Researcher: The target is small ribosomal subunit protein eS24 from Methanosarcinales, possibly one domain of it: MEDALMAIEIVKDVENVLLNRRDIVFKTEGTGISRKSAKSTLVALLDTTPELLILDRMNSQYGTQDILGYARLYDNEQNLRRIEPDYMIARNAPAKKSDGGEN

The starting nanobody, numbered sequentially rather than by an antibody scheme, is: EVQLVESGGGVVQPGGSLRLSCAASGFTISSVAMYWYRQAAGIERELIASISKRGRTNYVDSVKGRFTISRDNSENTMYLQMNSLRAEDTGLYYCAAAIPRSPGSRIYKLYWGQGTLVTVSS

Computed backbone of the complex, before any changes:
Amino acid sequence: MEDALMAIEIVKDVENVLLNRRDIVFKTEGTGISRKSAKSTLVALLDTTPELLILDRMNSQYGTQDILGYARLYDNEQNLRRIEPDYMIARNAPAKKSDGGEN
Amino acid sequence: EVQLVESGGGVVQPGGSLRLSCAASGFTISSVAMYWYRQAAGIERELIASISKRGRTNYVDSVKGRFTISRDNSENTMYLQMNSLRAEDTGLYYCAAAIPRSPGSRIYKLYWGQGTLVTVSS
């Protein structure tokens, strides 16, 4: 009944020269890892900021604790906003207050 | 052998401060990404702060501005300074390190210790 030791493996980290980004495939295991926690863990591992990393998908495998994830790491926010659709950016934003129509 | 030992937990009143320590052995903390997680009763373990191998720090919104992660490479020790503590900060605090499976590998295992308890109550 012990919590499983959490593991994260960067399976692929490939430069996408056409889009000036790194395309990342990762694997993780462990009960209870959330999308938010997985992203935050990757941010530090990849030495970046949350604003430059887009977590696309985390695919659970039925009957296992393995999760296969896909992420994209940009070199600047301008490039990220040019390429990523608004819904993906919103899914990846931290939960926070947004009181005004600030930029 | 990789080992992480947390210390500095205790009982503190709301608005108070605590400094947690994470003493590491078996690896050099400046060569890896390190993390603080917390787990409150009935809630899943959550990452709250991180520091990259180059020293870049990141925080979740609930602790930003109140908690500061730092490290002392000469002591191979990571710290979490917790200020303006609230009742919802109560929980078991773990440090963790993402250590490559072999030199140069991009496959990392996350190691963590047994945790140190922080209780914020009147």

Modeller: All the structures here are generated by a model, and the effects on binding are predicted from them, not measured.

Researcher: The first candidate combines S50M and I51W in the binder's CDR2 with R106K in CDR3. How does it fare?

Modeller: It ranks far lower than the starting design. Originally, binder Ser50 only grazes target Ala44, Ile51 has no consistent partner, and Arg106 lies against target Ile10, with a hydrogen bond between their backbones. The candidate cannot be placed reliably on the target. Added bulk in CDR2 may be responsible, but the replacements cannot be separated. The start remains the parent, the best design so far on which the next candidate is built.

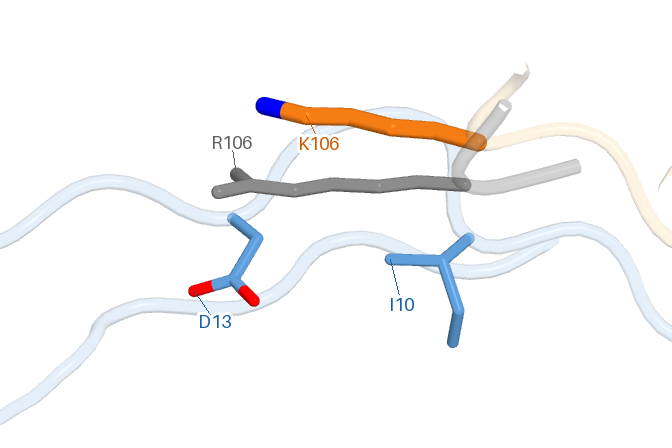
R106K overlaid on the parent's pose near target Ile10 and Asp13, with the old side chain gray, the new one orange and target residues blue. Dashes in these pictures mark polar contacts in a single prediction; the text goes by what most predictions agree on, which may be fewer bonds.

Researcher: What about R106Y, I107V and Y108F together in CDR3?

Modeller: The modelled interaction gets much stronger, and this becomes the parent. Binder positions 106 and 108 keep their backbone hydrogen bonds to Ile10 and Ile8 in a target strand, while Val107 rests on target Glu9 as isoleucine did. Phe108, lacking tyrosine's hydroxyl, now packs against target Ile8 as well as Leu45. Binder Leu110 also gains contact with target Leu5 and Ala7, and binder Trp112 with target Ala4. Better nonpolar packing is a plausible cause, though no single replacement can take the credit.

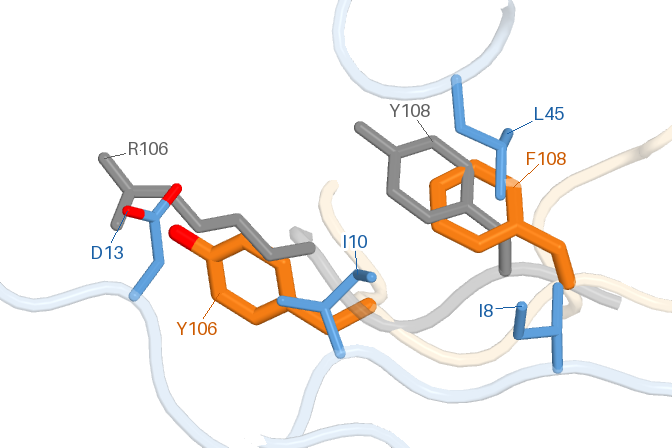
Y108F and R106Y beside target Ile8, Ile10, Asp13 and Leu45.

Researcher: On that parent, what does F108L do?

Modeller: It is predicted to be very damaging. Binder Phe108 spans Ile8 in the target's strand and Leu45 in its helix, whereas the leucine version has no dependable binding pose. Leucine is also hydrophobic, so this site probably needs the reach and flat face of an aromatic ring.

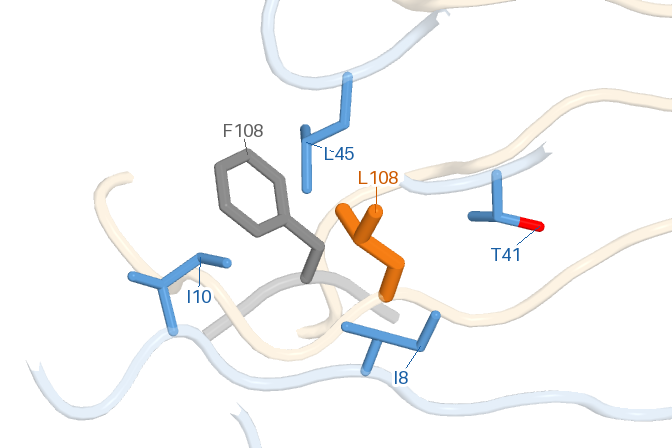
F108L among target Ile8, Ile10, Thr41 and Leu45.

Researcher: And Y35S, in CDR1?

Modeller: That ranks far below the parent. Binder Tyr35 lies against Thr41 and Ala44 on the target helix and hydrogen-bonds to the Thr41 backbone. With serine, the docking becomes uncertain. Serine keeps a hydroxyl, but is presumably too short to deliver it to the helix or replace the ring's packing.

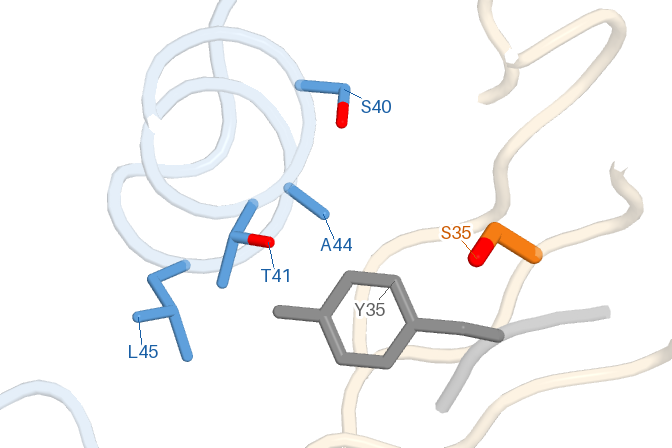
Y35S facing target Ser40, Thr41, Ala44 and Leu45.

Researcher: Suppose R54S in CDR2 comes with Y106R and F108Y in CDR3.

Modeller: The ranking is about the same, so the parent stays. Binder position 54 trades a salt bridge and packing with target Asp47 for a hydrogen bond, and binder Ser52 gains contact with target Ala44. The restored Arg106 and Tyr108 keep the parent's contacts, including packing on target Ile8. Either ring thus seems workable at 108. Val107, which remains, may matter to the earlier gain, but R54S clouds that comparison.

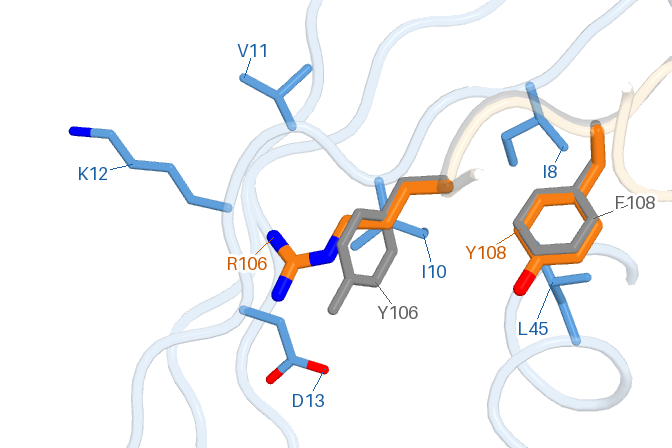
F108Y and Y106R with target Ile8, Ile10, Val11, Lys12, Asp13 and Leu45.

Researcher: How does S52D in CDR2 turn out?

Modeller: The predicted effect is strongly negative. Binder Ser52 nestles against Asp47 in a target loop and hydrogen-bonds to it, and no trustworthy pose emerges with aspartate. A small, neutral hydrogen-bond donor probably suits this spot, while aspartate removes the donor and sets one negative charge beside another.

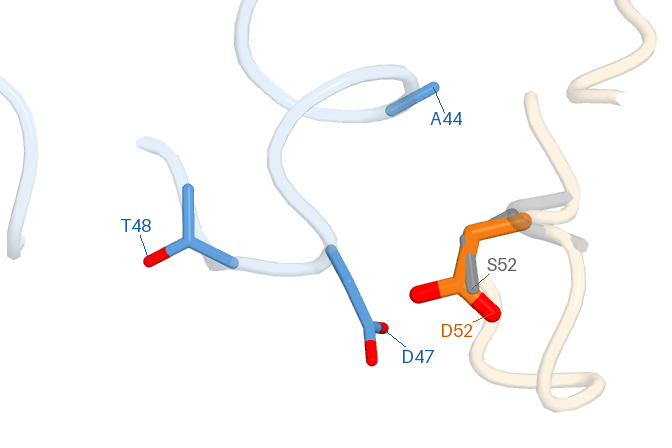
S52D overlaid on the parent's pose near target Ala44, Asp47 and Thr48.

Researcher: What happens with A33P in CDR1?

Modeller: This candidate ranks much lower. Binder Ala33 touches target Ala44, and proline keeps that contact while adding target Leu45, so the contacts do not explain the drop. Proline restricts the backbone and lacks an amide hydrogen, which might be costly in this particular parent.

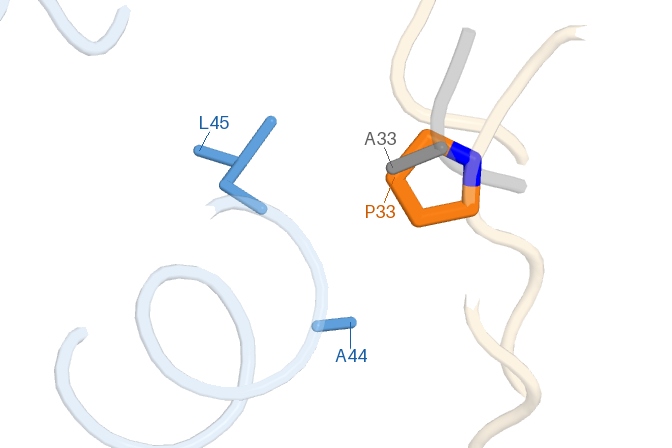
A33P next to target Ala44 and Leu45.

Researcher: And Y106F in CDR3?

Modeller: It is predicted to be tolerated, with no clear gain, and Tyr106 stays. Both rings pack against target Ile10, and the backbone hydrogen bond to that residue persists. The tyrosine hydroxyl appears to contribute little, which fits a position that pairs with the target through its main chain.

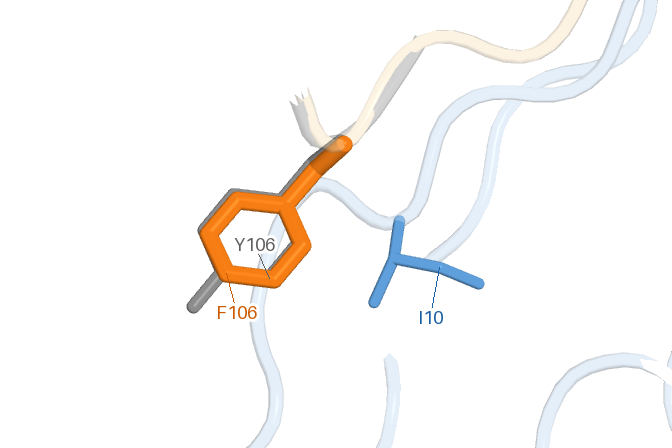
Y106F alongside target Ile10.

Researcher: What is the prediction for N58Y in CDR2?

Modeller: It is expected to hurt considerably. Binder Asn58 hydrogen-bonds to the backbone of target Thr48 and sits against target Pro50. With tyrosine, the model cannot settle on a convincing complex. The short amide likely fits close to this backbone, where a long aromatic side chain would overshoot.

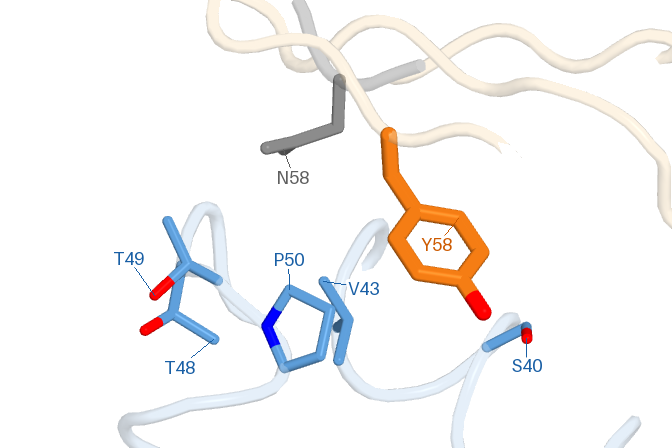
N58Y near target Ser40, Val43, Thr48, Thr49 and Pro50.

Researcher: Back at binder position 52, how does S52V compare with the parent?

Modeller: The modelled interaction gets much weaker. Valine cannot make serine's side-chain hydrogen bond to target Asp47, and the candidate's placement is unreliable. Since valine is uncharged, repulsion cannot account for both results at this position. Together they suggest a need for serine's hydroxyl, its small size, or both.

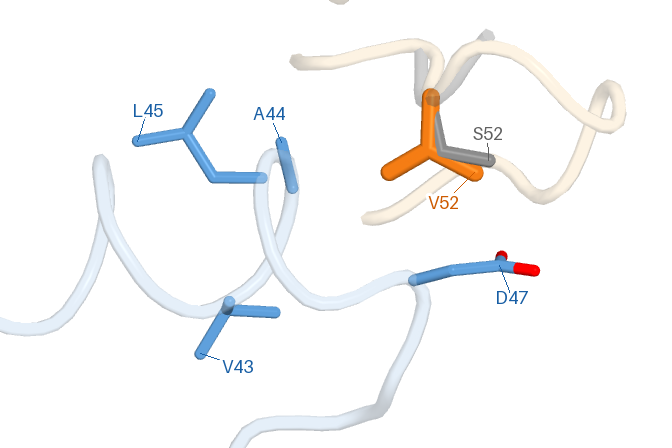
S52V overlaid on the parent's pose beside target Val43, Ala44, Leu45 and Asp47.

Researcher: What does A98L in CDR3 do?

Modeller: It is predicted to be advantageous, and becomes the new parent. Binder Ala98 scarcely reaches target Leu45, whereas leucine packs against both Leu45 and Ile8. It probably fills out the hydrophobic patch that binder Phe108 already covers. Elsewhere, binder Ser52 gains packing with target Ala44, and binder Arg56 shifts its packing from target Asp47 to Thr49. Binder Leu110 and Trp112 lose their contacts with target Ala7 and Ala4, respectively.

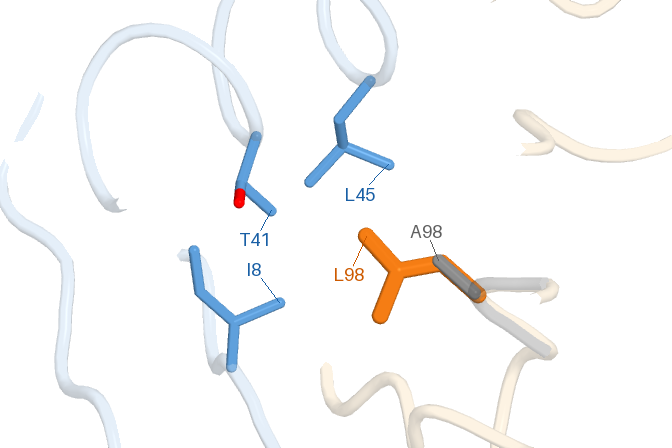
A98L with target Ile8, Thr41 and Leu45.

Researcher: With Leu98 in place, what about S50W in CDR2?

Modeller: It ranks far lower. Binder Ser50 only brushes target Ala44, while tryptophan packs against Val43 and Ala44, and a salt bridge appears between binder Arg101 and target Glu29. However, binder Ser52, Arg56 and Asn58 lose their packing with target Ala44, Thr49 and Pro50, respectively. The large ring seems to make its own contacts at the cost of unseating the rest of CDR2.

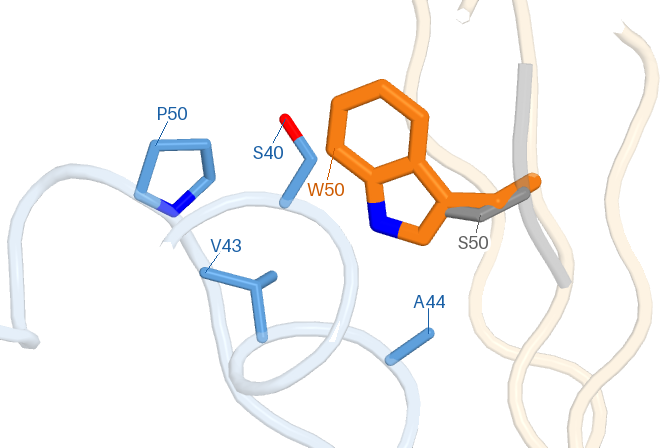
S50W facing target Ser40, Val43, Ala44 and Pro50.

Researcher: How does L110M in CDR3 fare?

Modeller: The predicted effect is neutral, so Leu110 is kept. Both residues lie against target Met6 and form a backbone hydrogen bond with it. Methionine also reaches target Leu5, whose backbone gains a hydrogen bond with binder Trp112. These additions bring no evident benefit, and either hydrophobic side chain appears adequate.

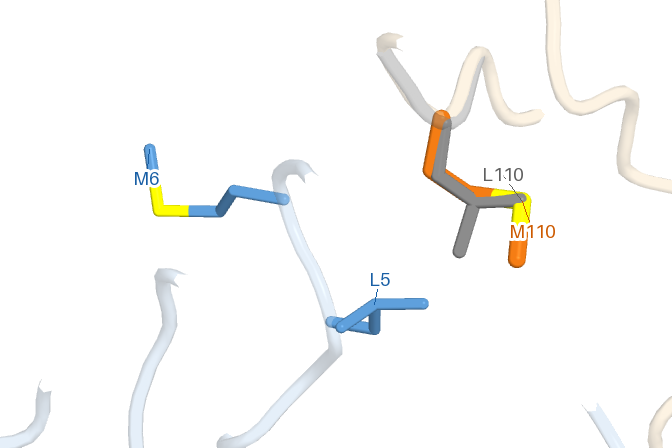
L110M beside target Leu5 and Met6.

Researcher: And Y35N in CDR1?

Modeller: That is predicted to be severely damaging. Asparagine loses tyrosine's hydrogen bond and packing with target Thr41 and only skims Ala44. Binder Leu98 and Phe108 both lose target Ile8, and binder Ser52 loses target Ala44, although Leu98 gains target Thr41 and binder Arg56 regains packing with target Asp47. Taken with Y35S, this suggests that the tyrosine helps seat the wider interface in a way small polar residues cannot.

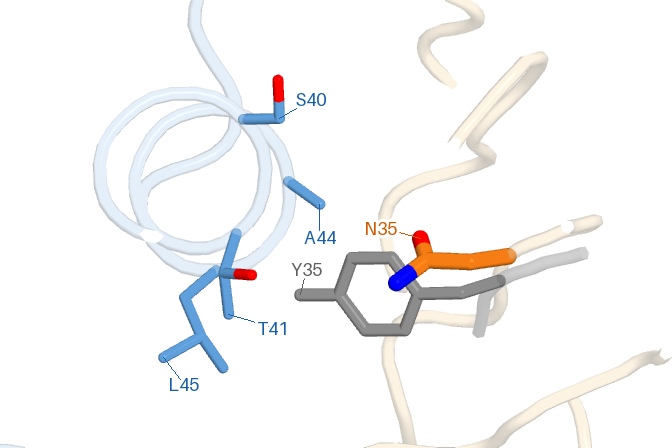
Y35N near target Ser40, Thr41, Ala44 and Leu45.

Researcher: What comes of R54K in CDR2?

Modeller: It ranks about level with the parent and is not carried forward. Lysine still touches target Asp47 but lacks arginine's salt bridge, and binder Arg56 loses contact with target Thr49. The bridge from position 54 looks dispensable, perhaps because Arg56 also pairs with that aspartate.

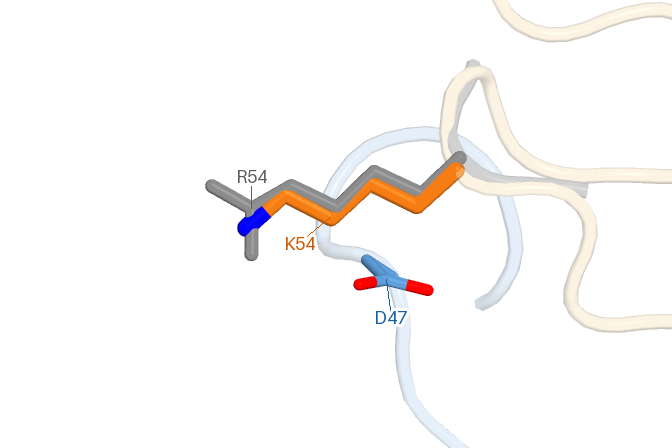
R54K next to target Asp47.

Researcher: What about R54S alone, which removes the charge?

Modeller: The modelled interaction is essentially unchanged, and the parent stays. Serine hydrogen-bonds to target Asp47 in place of arginine's salt bridge and packing. Binder Arg56 loses target Thr49, and binder Asn58 loses its hydrogen bond to target Thr48, without an evident net cost. Position 54 apparently needs no positive charge.

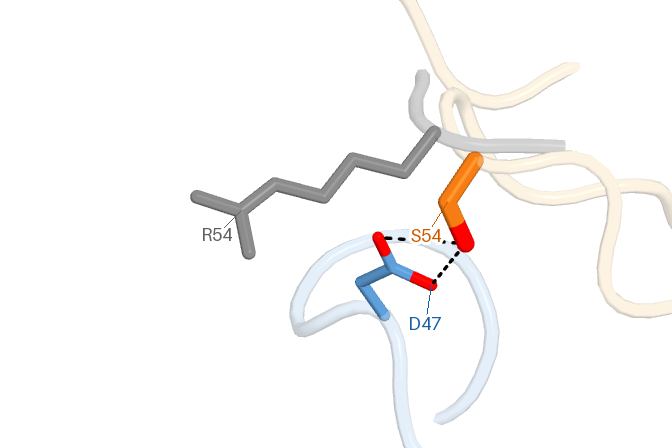
R54S next to target Asp47.

Researcher: How does a candidate with A33P in CDR1, R54S in CDR2 and P100A in CDR3 compare?

Modeller: The combination is predicted to be tolerated, ranking alongside the parent without replacing it. Binder Pro33 adds target Leu45 to alanine's contact with Ala44, Ser54 swaps the salt bridge to target Asp47 for a hydrogen bond, and position 100 has no lasting contact either way. Binder Arg56 and Asn58 lose hydrogen bonds to the target backbone. The contacts do not show why A33P now carries no penalty. P100A, R54S or the Leu98 in this parent might compensate.

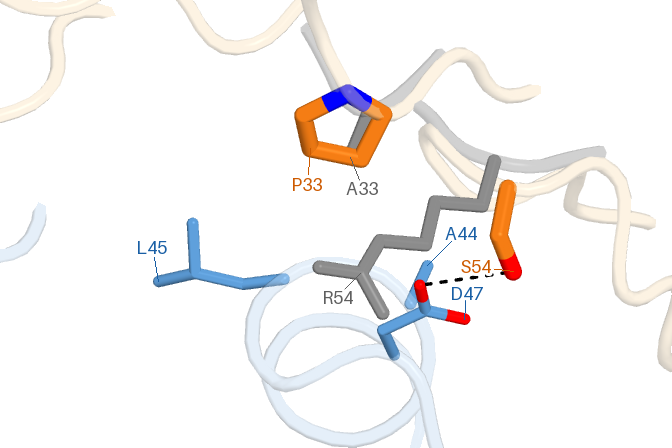
A33P and R54S with target Ala44, Leu45 and Asp47.

Researcher: And S50R and R56N in CDR2, with L110S in CDR3?

Modeller: Together they are expected to hurt badly. In the parent, binder Ser50 hardly meets target Ala44, while Arg56 forms a salt bridge with target Asp47, hydrogen-bonds to its backbone and lies along Thr48 and Thr49. Binder Leu110 pairs with and packs against target Met6. The candidate has no credible pose. Crowding at 50, lost charge and reach at 56, and lost hydrophobic surface at 110 could each contribute.

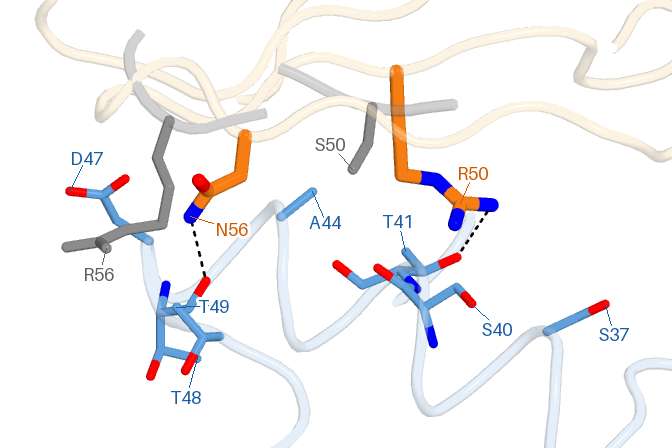
R56N and S50R near target Ser37, Ser40, Thr41, Ala44, Asp47, Thr48 and Thr49.

Researcher: Which design is best overall?

Modeller: The one carrying A98L, R106Y, I107V and Y108F. It ranks far higher than the start, and its interface is predicted with confidence.

Its sequence is: EVQLVESGGGVVQPGGSLRLSCAASGFTISSVAMYWYRQAAGIERELIASISKRGRTNYVDSVKGRFTISRDNSENTMYLQMNSLRAEDTGLYYCAALIPRSPGSYVFKLYWGQGTLVTVSS

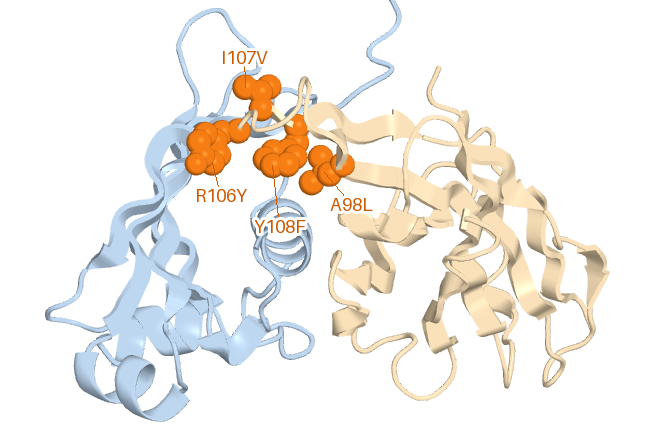
The whole final complex, with the target pale blue, the binder pale orange and the side chains that differ from the start as orange spheres.

Researcher: What does this target want from a binder?

Modeller: The predictions favor a CDR3 that runs along the target's strand, with binder positions 106, 108 and 110 pairing through their backbones with target Ile10, Ile8 and Met6. They favor leucine at 98 and an aromatic ring at 108 over the hydrophobic patch of target Ile8 and Leu45. Binder position 106 accepts tyrosine, phenylalanine or, in one combination, arginine, and 110 accepts leucine or methionine. Valine at 107 belongs to the best design, though its own effect is never isolated.

On the target helix and the following loop, the predictions favor binder Tyr35 against target Thr41 and Ala44, and small serines at binder positions 50 and 52. They also favor Asn58 beside target Thr48 and Pro50. Binder Arg56 pairs with target Asp47 but is never replaced alone, while position 54 can be arginine, lysine or serine.

They disfavor small polar residues at 35, leucine at 108, bulk at 50, tyrosine at 58, and aspartate or valine at 52. Proline at 33 is a risk that depends on the surrounding sequence. Added bulk is predicted to help where it reaches the hydrophobic patch from position 98, and to hurt where it appears to crowd CDR2 against the target.